# Designing a minibinder against bacterial single-stranded DNA-binding protein

The target is a bacterial single-stranded DNA-binding protein.

Target sequence: MAIQTQQSFSGFVASDPQLSRTENGDARLYMKVGKEHYRQEQDGSFTQLETTFHHLVAFKAAAEQGHERLAKGDKVIADGYVREYSYQRDGQNVEGEEFVARRLGHD

Starting binder: EEEEEEEYELPFASAFAAVSSFEDASPEEVSQFQQMEAQFQYLKANGASKTALLEVFDEFEKVEQKILQAEWRRFRRRRR

Co-folded model of the target and the binder:
């Protein structure tokens, strides 16, 4: 079996982490996270692009530990995957995405 | 049973709650968020479709993103 890889996110916590419960009673964490972007110019300098913001969710132990340990402004790294949600409405495709973190930590 | 889990994948209530931590929201913007949350809850209580709920949430995200962009630009300029 080949080495198993996961997706990662690195950025910062942009909102106070929110802890809630699923209907099954599992812990669920939500927070907004941000990511800075840069473009390298021809002279070797860097231009900062607009920060993007994304939904991040975690469940169970990751949610509890993340809520206990992370605060708005912290640098964060997460291991997990991107989940898209979409639906059709009158022929229009409406899309969104969230990062589902299996593990969270200070970066 | 498993259909209920799919509904809980969307970050509705938690996202509305998280706006309380935004430092750069004006009183007018805070009121706007409260109105969007109230509209969302009204539609949900009256059995509105998932599509209608997502439309309100999309508008919420547009306003939210604008405030976050401004707030984060200010943080970068004020670092010590």
């Amino acid at each position: 079996m080949a080495i198993q890889t996961q997706q990662s996110f690195s950025g910062f916590v942009a909102s106070d982490p929110q802890l809630s419960r699923t209907e099954n009673g599992d812990a669920r964490l939500y927070m907004k996270v941000g990511k800075e972007h840069y473009r390298q110019e021809q002279d070797g300098s860097f231009t900062q692009l607009e920060t993007t913001f994304h939904h991040l969710v975690a469940f169970k132990a990751a949610a509890e530990q993340g809520h206990e340990r992370l605060a708005k402004g912290d640098k964060v790294i997460a291991d997990g995957y991107v989940r898209e949600y979409s639906y059709q409405r009158d022929g229009q495709n409406v899309e969104g995405e969230e990062f589902v973190a299996r593990r969270l930590g200070h970066d | 049973e498993e259909e209920e889990e799919e509904e809980y994948e969307l970050p509705f209530a938690s996202a509305f709650a998280a706006v309380s931590s935004f430092e750069d929201a004006s009183p007018e913007e805070v009121s706007q968020f409260q109105q969007m949350e109230a509209q969302f809850q009204y539609l949900k209580a009256n059995g509105a479709s998932k599509t209608a709920l997502l439309e309100v949430f999309d508008e919420f995200e547009k306003v939210e993103q604008k405030i976050l962009q401004a707030e984060w630009r200010r943080f970068r300029r004020r670092r010590r």

Every structure and binding outcome here is a computed prediction, and none has been measured experimentally.

## The binder's helices near target Tyr30 and His55

The first variant combines Ser14Ala and Ala15Gly in helix 1 with Leu54Arg in helix 3. Predicted binding is weaker. Originally, binder Ser14 hydrogen-bonds to target Arg28 and, like binder Ala15, touches target Tyr30, while binder Leu54 rests against target Tyr85 and Tyr87. The variant cannot be placed reliably, so its contacts are unknown. Glycine may loosen the helix, and arginine may suit the aromatic patch poorly, but neither is tested alone.

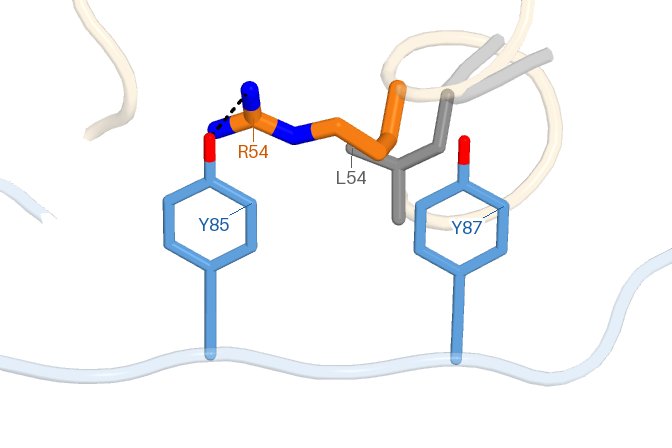
Leu54Arg beside target Tyr85 and Tyr87, with the old side chain gray, the new one orange and target residues blue. Throughout, dashed lines are the polar contacts of just the one model drawn; some don't hold up in repeat predictions, and the text doesn't count them.

Next come Pro11Ser in helix 1 and Glu55Gln and Gln69Met in helix 3. The modelled interaction gets stronger. Binder Pro11 touches target Tyr30 and His55; serine keeps Tyr30 and adds hydrogen bonds to target Arg28 and Glu98. Binder Gln55 stays against target Arg89 without the former salt bridge. Binder Met69 trades a hydrogen bond to the target backbone for packing against target Thr51, still touching Phe53. Removing a helical proline plausibly helps, but the credit is shared. This variant becomes the running best.

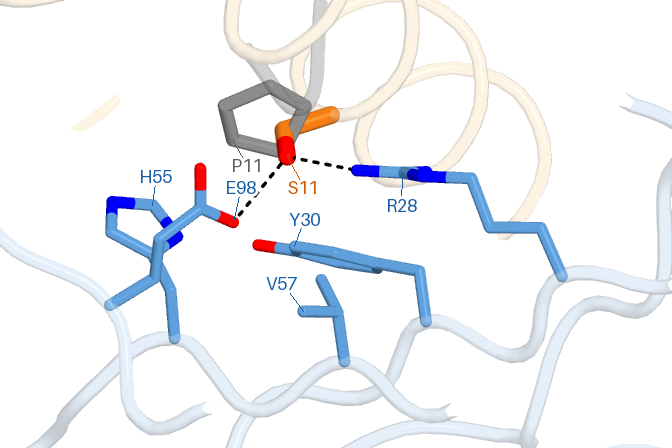
Pro11Ser with target Arg28, Tyr30, His55 and Glu98.

Glu61Ser, in helix 3, is predicted to be neutral. The binder's glutamate makes a salt bridge with target Lys32 and a hydrogen bond to target His55, whereas serine hardly reaches either. Such polar contacts may only repay the cost of shedding water. Glu61 stays.

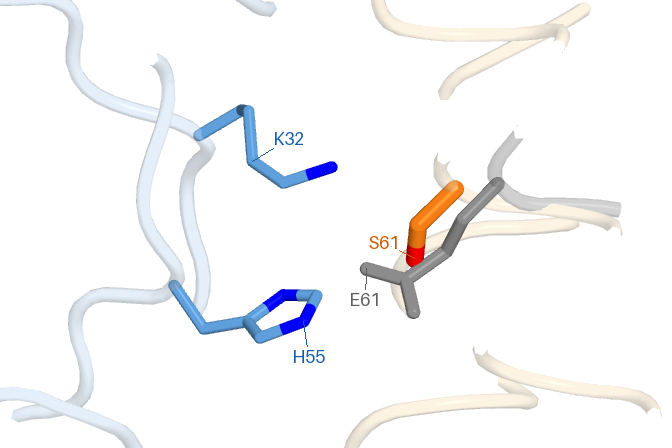
Glu61Ser with target Lys32 and His55.

With Ser14Phe, Met69Gln and Arg79Gln together, predicted affinity is much lower. Binder Ser14 lies against target Gln18 and Tyr30; phenylalanine keeps Tyr30 but reaches toward Ser20 and Arg28. Binder Glu7 and Ser11 lose their hydrogen bonds to that arginine, suggesting that the ring crowds helix 1. Binder Gln69 regains its bond to the backbone of target Thr51, and position 79 makes no lasting contact either way.

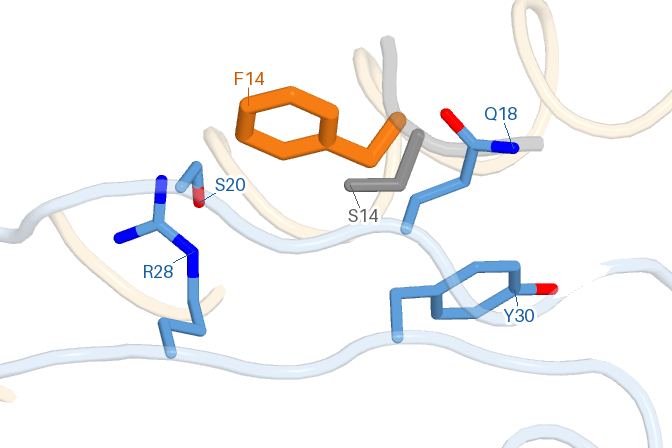
Ser14Phe with target Gln18, Ser20, Arg28 and Tyr30.

Another variant makes the swaps Leu10Met, Ala17Leu and Ala18Lys, all in helix 1. It scores far below the running best. Beforehand, binder Leu10 leans on target Arg28, Ala18 meets target Gln18, and Ala17 grazes that same glutamine. No dependable arrangement emerges for the new complex. Longer side chains may not fit where the alanines approach the target.

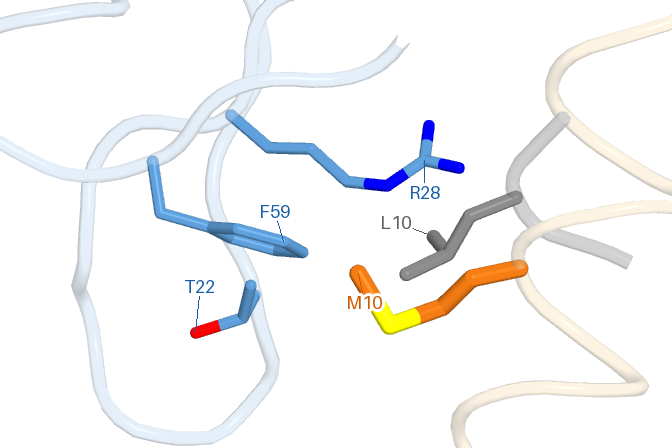
Leu10Met, with the variant overlaid on the earlier design's pose, near target Thr22, Arg28 and Phe59.

Ser14Thr alone makes predicted binding much weaker. Threonine touches target Gln18 and Tyr30 just as serine does, and binder Asp58 even gains contacts with target Tyr87 and Arg89, so the contacts do not explain the drop. Threonine branches next to the backbone, which may be awkward in a closely packed helix.

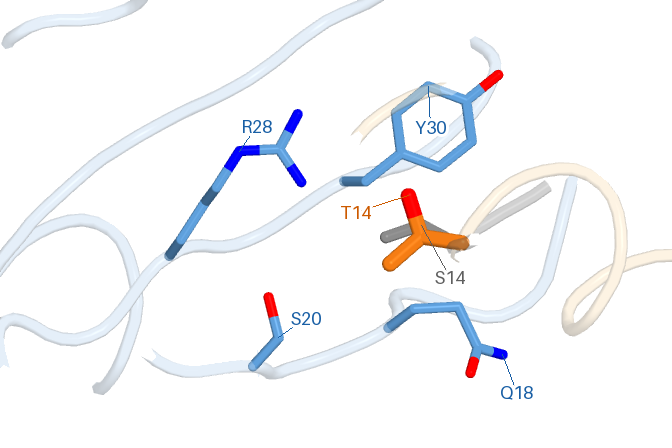
Ser14Thr with target Gln18, Ser20, Arg28 and Tyr30.

## Along helix 3

Trp72Tyr is predicted to be beneficial. Both binder rings sit against target Phe12, Glu36 and Thr51 and hydrogen-bond to Glu36, but tyrosine also bonds to target Gln48. Its hydroxyl can both donate and accept hydrogen bonds, which probably suits this partly aromatic, partly polar patch. Tyr72 joins the running best.

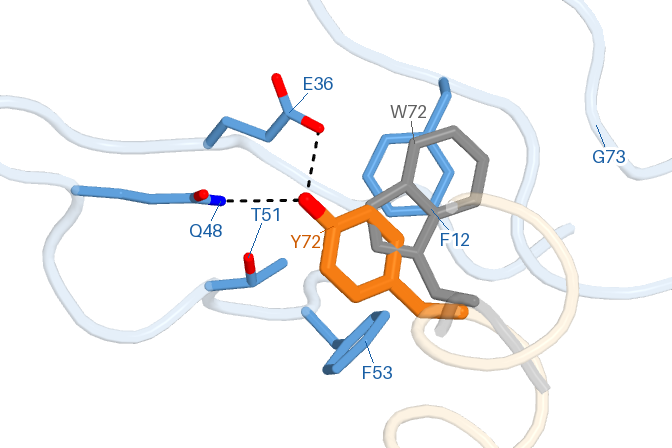
Trp72Tyr with target Phe12, Glu36, Gln48 and Thr51.

Asp24Ala, in a loop, is combined with Thr51Gly and Glu64Met in helix 3. The modelled interaction gets much weaker. Binder position 24 has no regular partner in either form. Binder Thr51 touches target Gln88, while glycine only skims nearby Tyr87 and Arg89. Methionine gives up binder Glu64's salt bridge to target Lys32. Lost packing, lost charge pairing and a more flexible helix could all contribute.

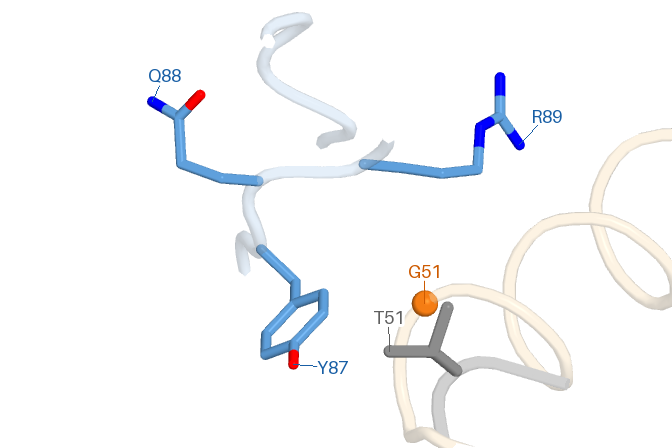
Thr51Gly with target Tyr87, Gln88 and Arg89.

Arg76Lys leaves predicted affinity essentially unchanged. Either binder side chain hydrogen-bonds to target Gln48, so a long, positively charged donor seems sufficient. The running best keeps Arg76.

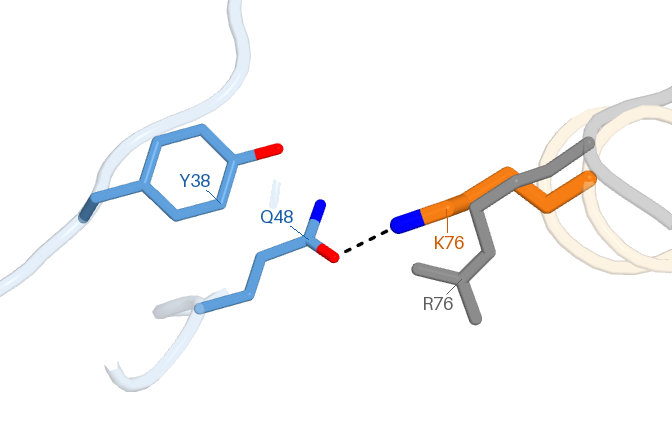
Arg76Lys with target Tyr38 and Gln48.

For Ala18Ser, Lys62Glu and Met69Lys, predicted binding is weaker. Binder position 18 still meets target Gln18, and Glu62 removes a positive charge near target Arg89 without forming a lasting contact. Binder Lys69 gains a salt bridge to target Glu50 and keeps Phe53, but loses methionine's contact with target Thr51. Elsewhere, binder Ser21 and Phe22 lose packing against target Asp16 and Ser15. Better charge matching on paper does not ensure a better prediction.

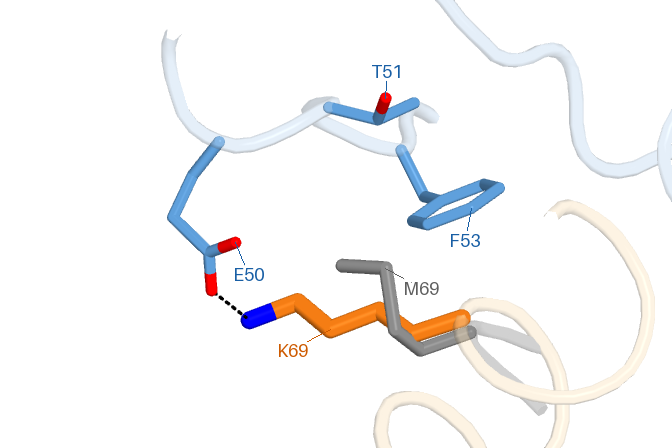
Met69Lys with target Glu50, Thr51 and Phe53.

A variant carrying Ser21Asn, Leu54Met and Leu68Glu scores far below the running best. Binder Ser21 hydrogen-bonds to target Asp16 and, through its backbone, Lys72; here asparagine only brushes Asp16 and Gln18. Binder Met54 adds target Tyr85 to leucine's contact with Tyr87. Binder Leu68 nestles among target Ala14, Lys32 and Phe53, whereas glutamate leaves Ala14 and pairs with Lys32, which loses its salt bridge to binder Glu61. Putting a charge in this largely nonpolar spot is a plausible cost, though it is not isolated.

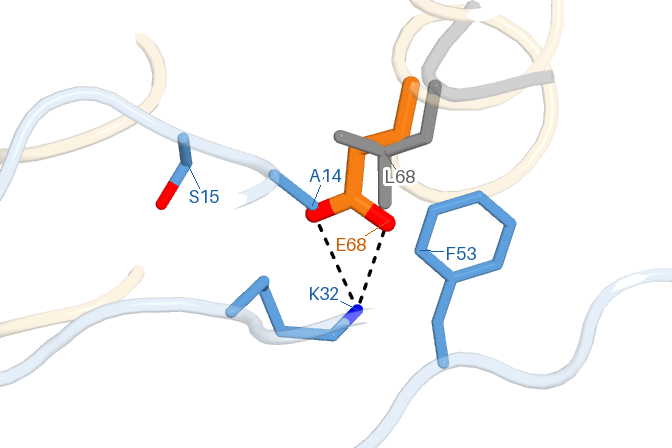
Leu68Glu with target Ala14, Ser15, Lys32 and Phe53.

## The target's arginines

Together, Glu7Asp, Ser11Ala and Gln55Asn are predicted to be deleterious. Binder Glu7 forms salt bridges with target Arg28 and Arg83, but the shorter aspartate holds no steady contact. Binder Ala11 loses serine's hydrogen bond to target Arg28 and its contact with Tyr30. Binder Asn55 keeps target Arg89, adds Tyr87 and bonds to the backbone of Gln88. The losses around Arg28 seem to outweigh these gains, even though binder Ser14 now bonds to it.

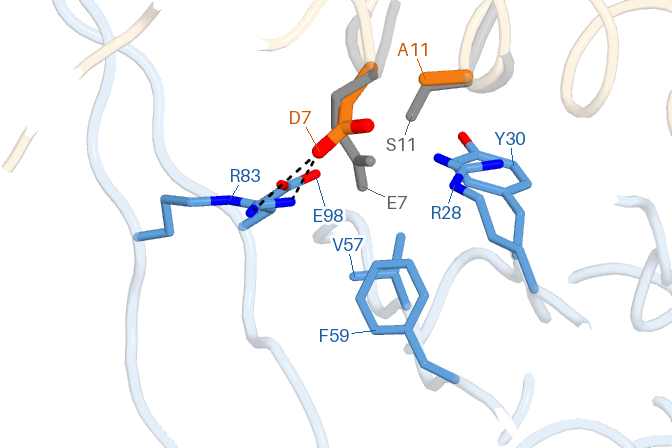
Glu7Asp and Ser11Ala with target Arg28, Tyr30, Arg83 and Glu98.

With Glu59Asp, in helix 3, the modelled interaction stays about the same. The binder's glutamate has no consistent partner, while aspartate forms a salt bridge with target Arg89. An ion pair at the edge of an interface may add little. The swap is not carried forward.

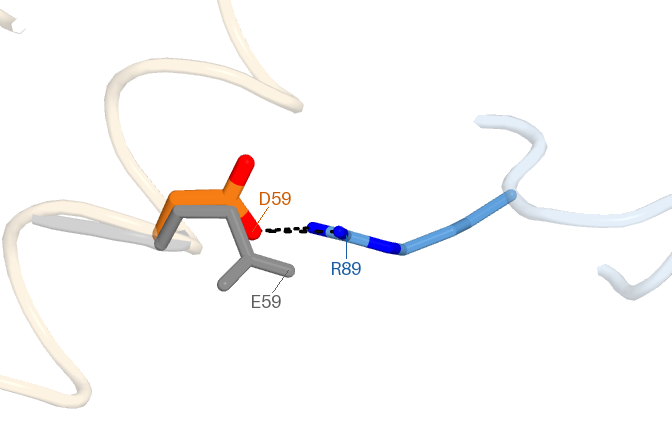
Glu59Asp with target Arg89.

## Around target Phe12 and Gln18

Tyr72Ala gives lower predicted affinity. Alanine retains only the contact with target Phe12, losing tyrosine's packing against target Glu36 and Thr51 and its hydrogen bonds to Glu36 and Gln48. Binder Arg76 also lets go of Gln48. A methyl group appears too small to span this patch.

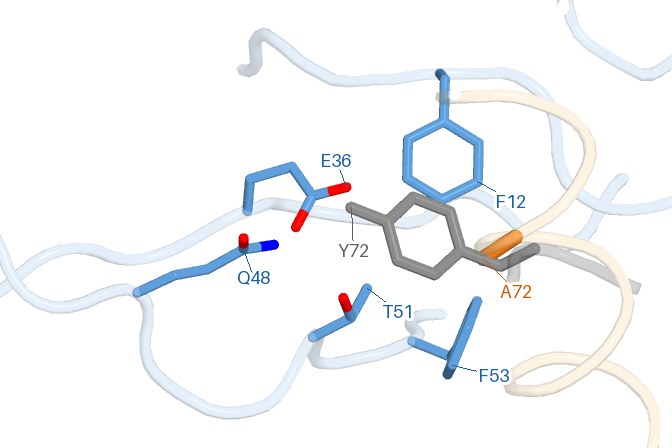
Tyr72Ala with target Phe12, Glu36, Gln48 and Thr51.

Tyr72Phe scores below the running best. The ring still lies against target Phe12, Glu36 and Thr51, but the hydrogen bonds to Glu36 and Gln48 disappear, as does binder Ser21's distant bond to target Asp16. Since this swap removes only the hydroxyl, that group appears to matter beyond the ring itself.

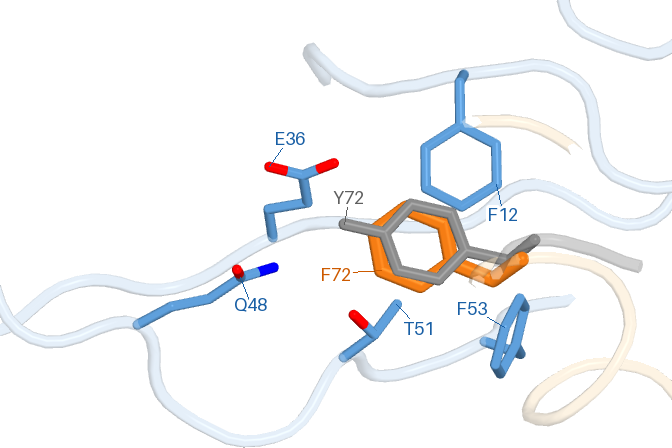
Tyr72Phe with target Phe12, Glu36, Gln48 and Thr51.

Glu3His, in a loop, comes with Ser14Ala and Ser21Asn in helix 1. Predicted binding is stronger, and all three are kept. Binder position 3 has no stable target contact before or after. Binder Ala14 preserves serine's contacts with target Gln18 and Tyr30, and Asn21 preserves the bonds to target Asp16 and Lys72. The contacts do not explain the gain, though alanine's preference for helices may help. Both helix 1 swaps appeared earlier in variants predicted to be weaker, so a group's outcome need not apply to each member.

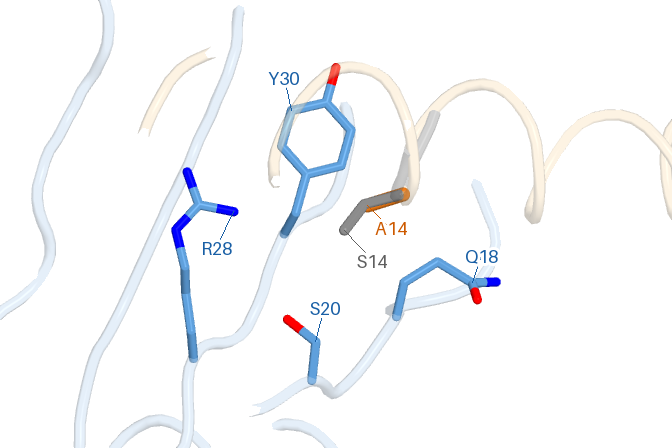
Ser14Ala with target Gln18, Ser20, Arg28 and Tyr30.

## What this target wants

The last variant is the best overall. It carries Glu3His, Pro11Ser, Ser14Ala, Ser21Asn, Glu55Gln, Gln69Met and Trp72Tyr. Its predicted binding is far stronger than the starting binder's, and its interface is modelled with confidence.

Final binder: EEHEEEEYELSFAAAFAAVSNFEDASPEEVSQFQQMEAQFQYLKANGASKTALLQVFDEFEKVEQKILMAEYRRFRRRRR

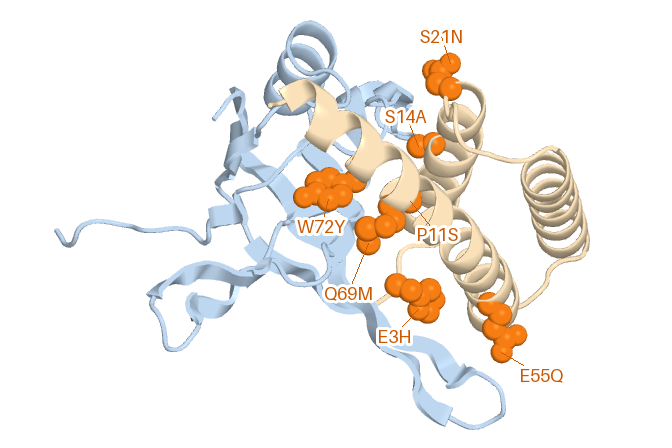
The final complex, with the target pale blue, the binder pale orange and side chains that differ from the start as orange spheres.

On binder helix 1, the predictions favor a long acidic side chain at position 7 for target Arg28 and Arg83, and a small hydrogen-bonding one at 11 for Arg28. Positions 14, 15 and 18 appear to suit alanine against target Gln18 and Tyr30, while serine or asparagine at 21 can bond to target Asp16. Most of this evidence comes from combined swaps.

On binder helix 3, the clearest predicted preference is tyrosine at 72, with its ring against target Phe12 and its hydroxyl between Glu36 and Gln48. Grouped swaps also point to nonpolar side chains at 68 and 69 near target Phe53, leucine at 54 against target Tyr87, and glutamate at 64 beside target Lys32. Binder positions 59, 61 and 76 tolerate the swaps tried.

The predictions argue against branched or bulky residues at binder position 14, against losing the hydroxyl at 72 and, less certainly, against glycine in the contacting helices or charge at 68. An extra salt bridge alone is no assurance of stronger predicted binding.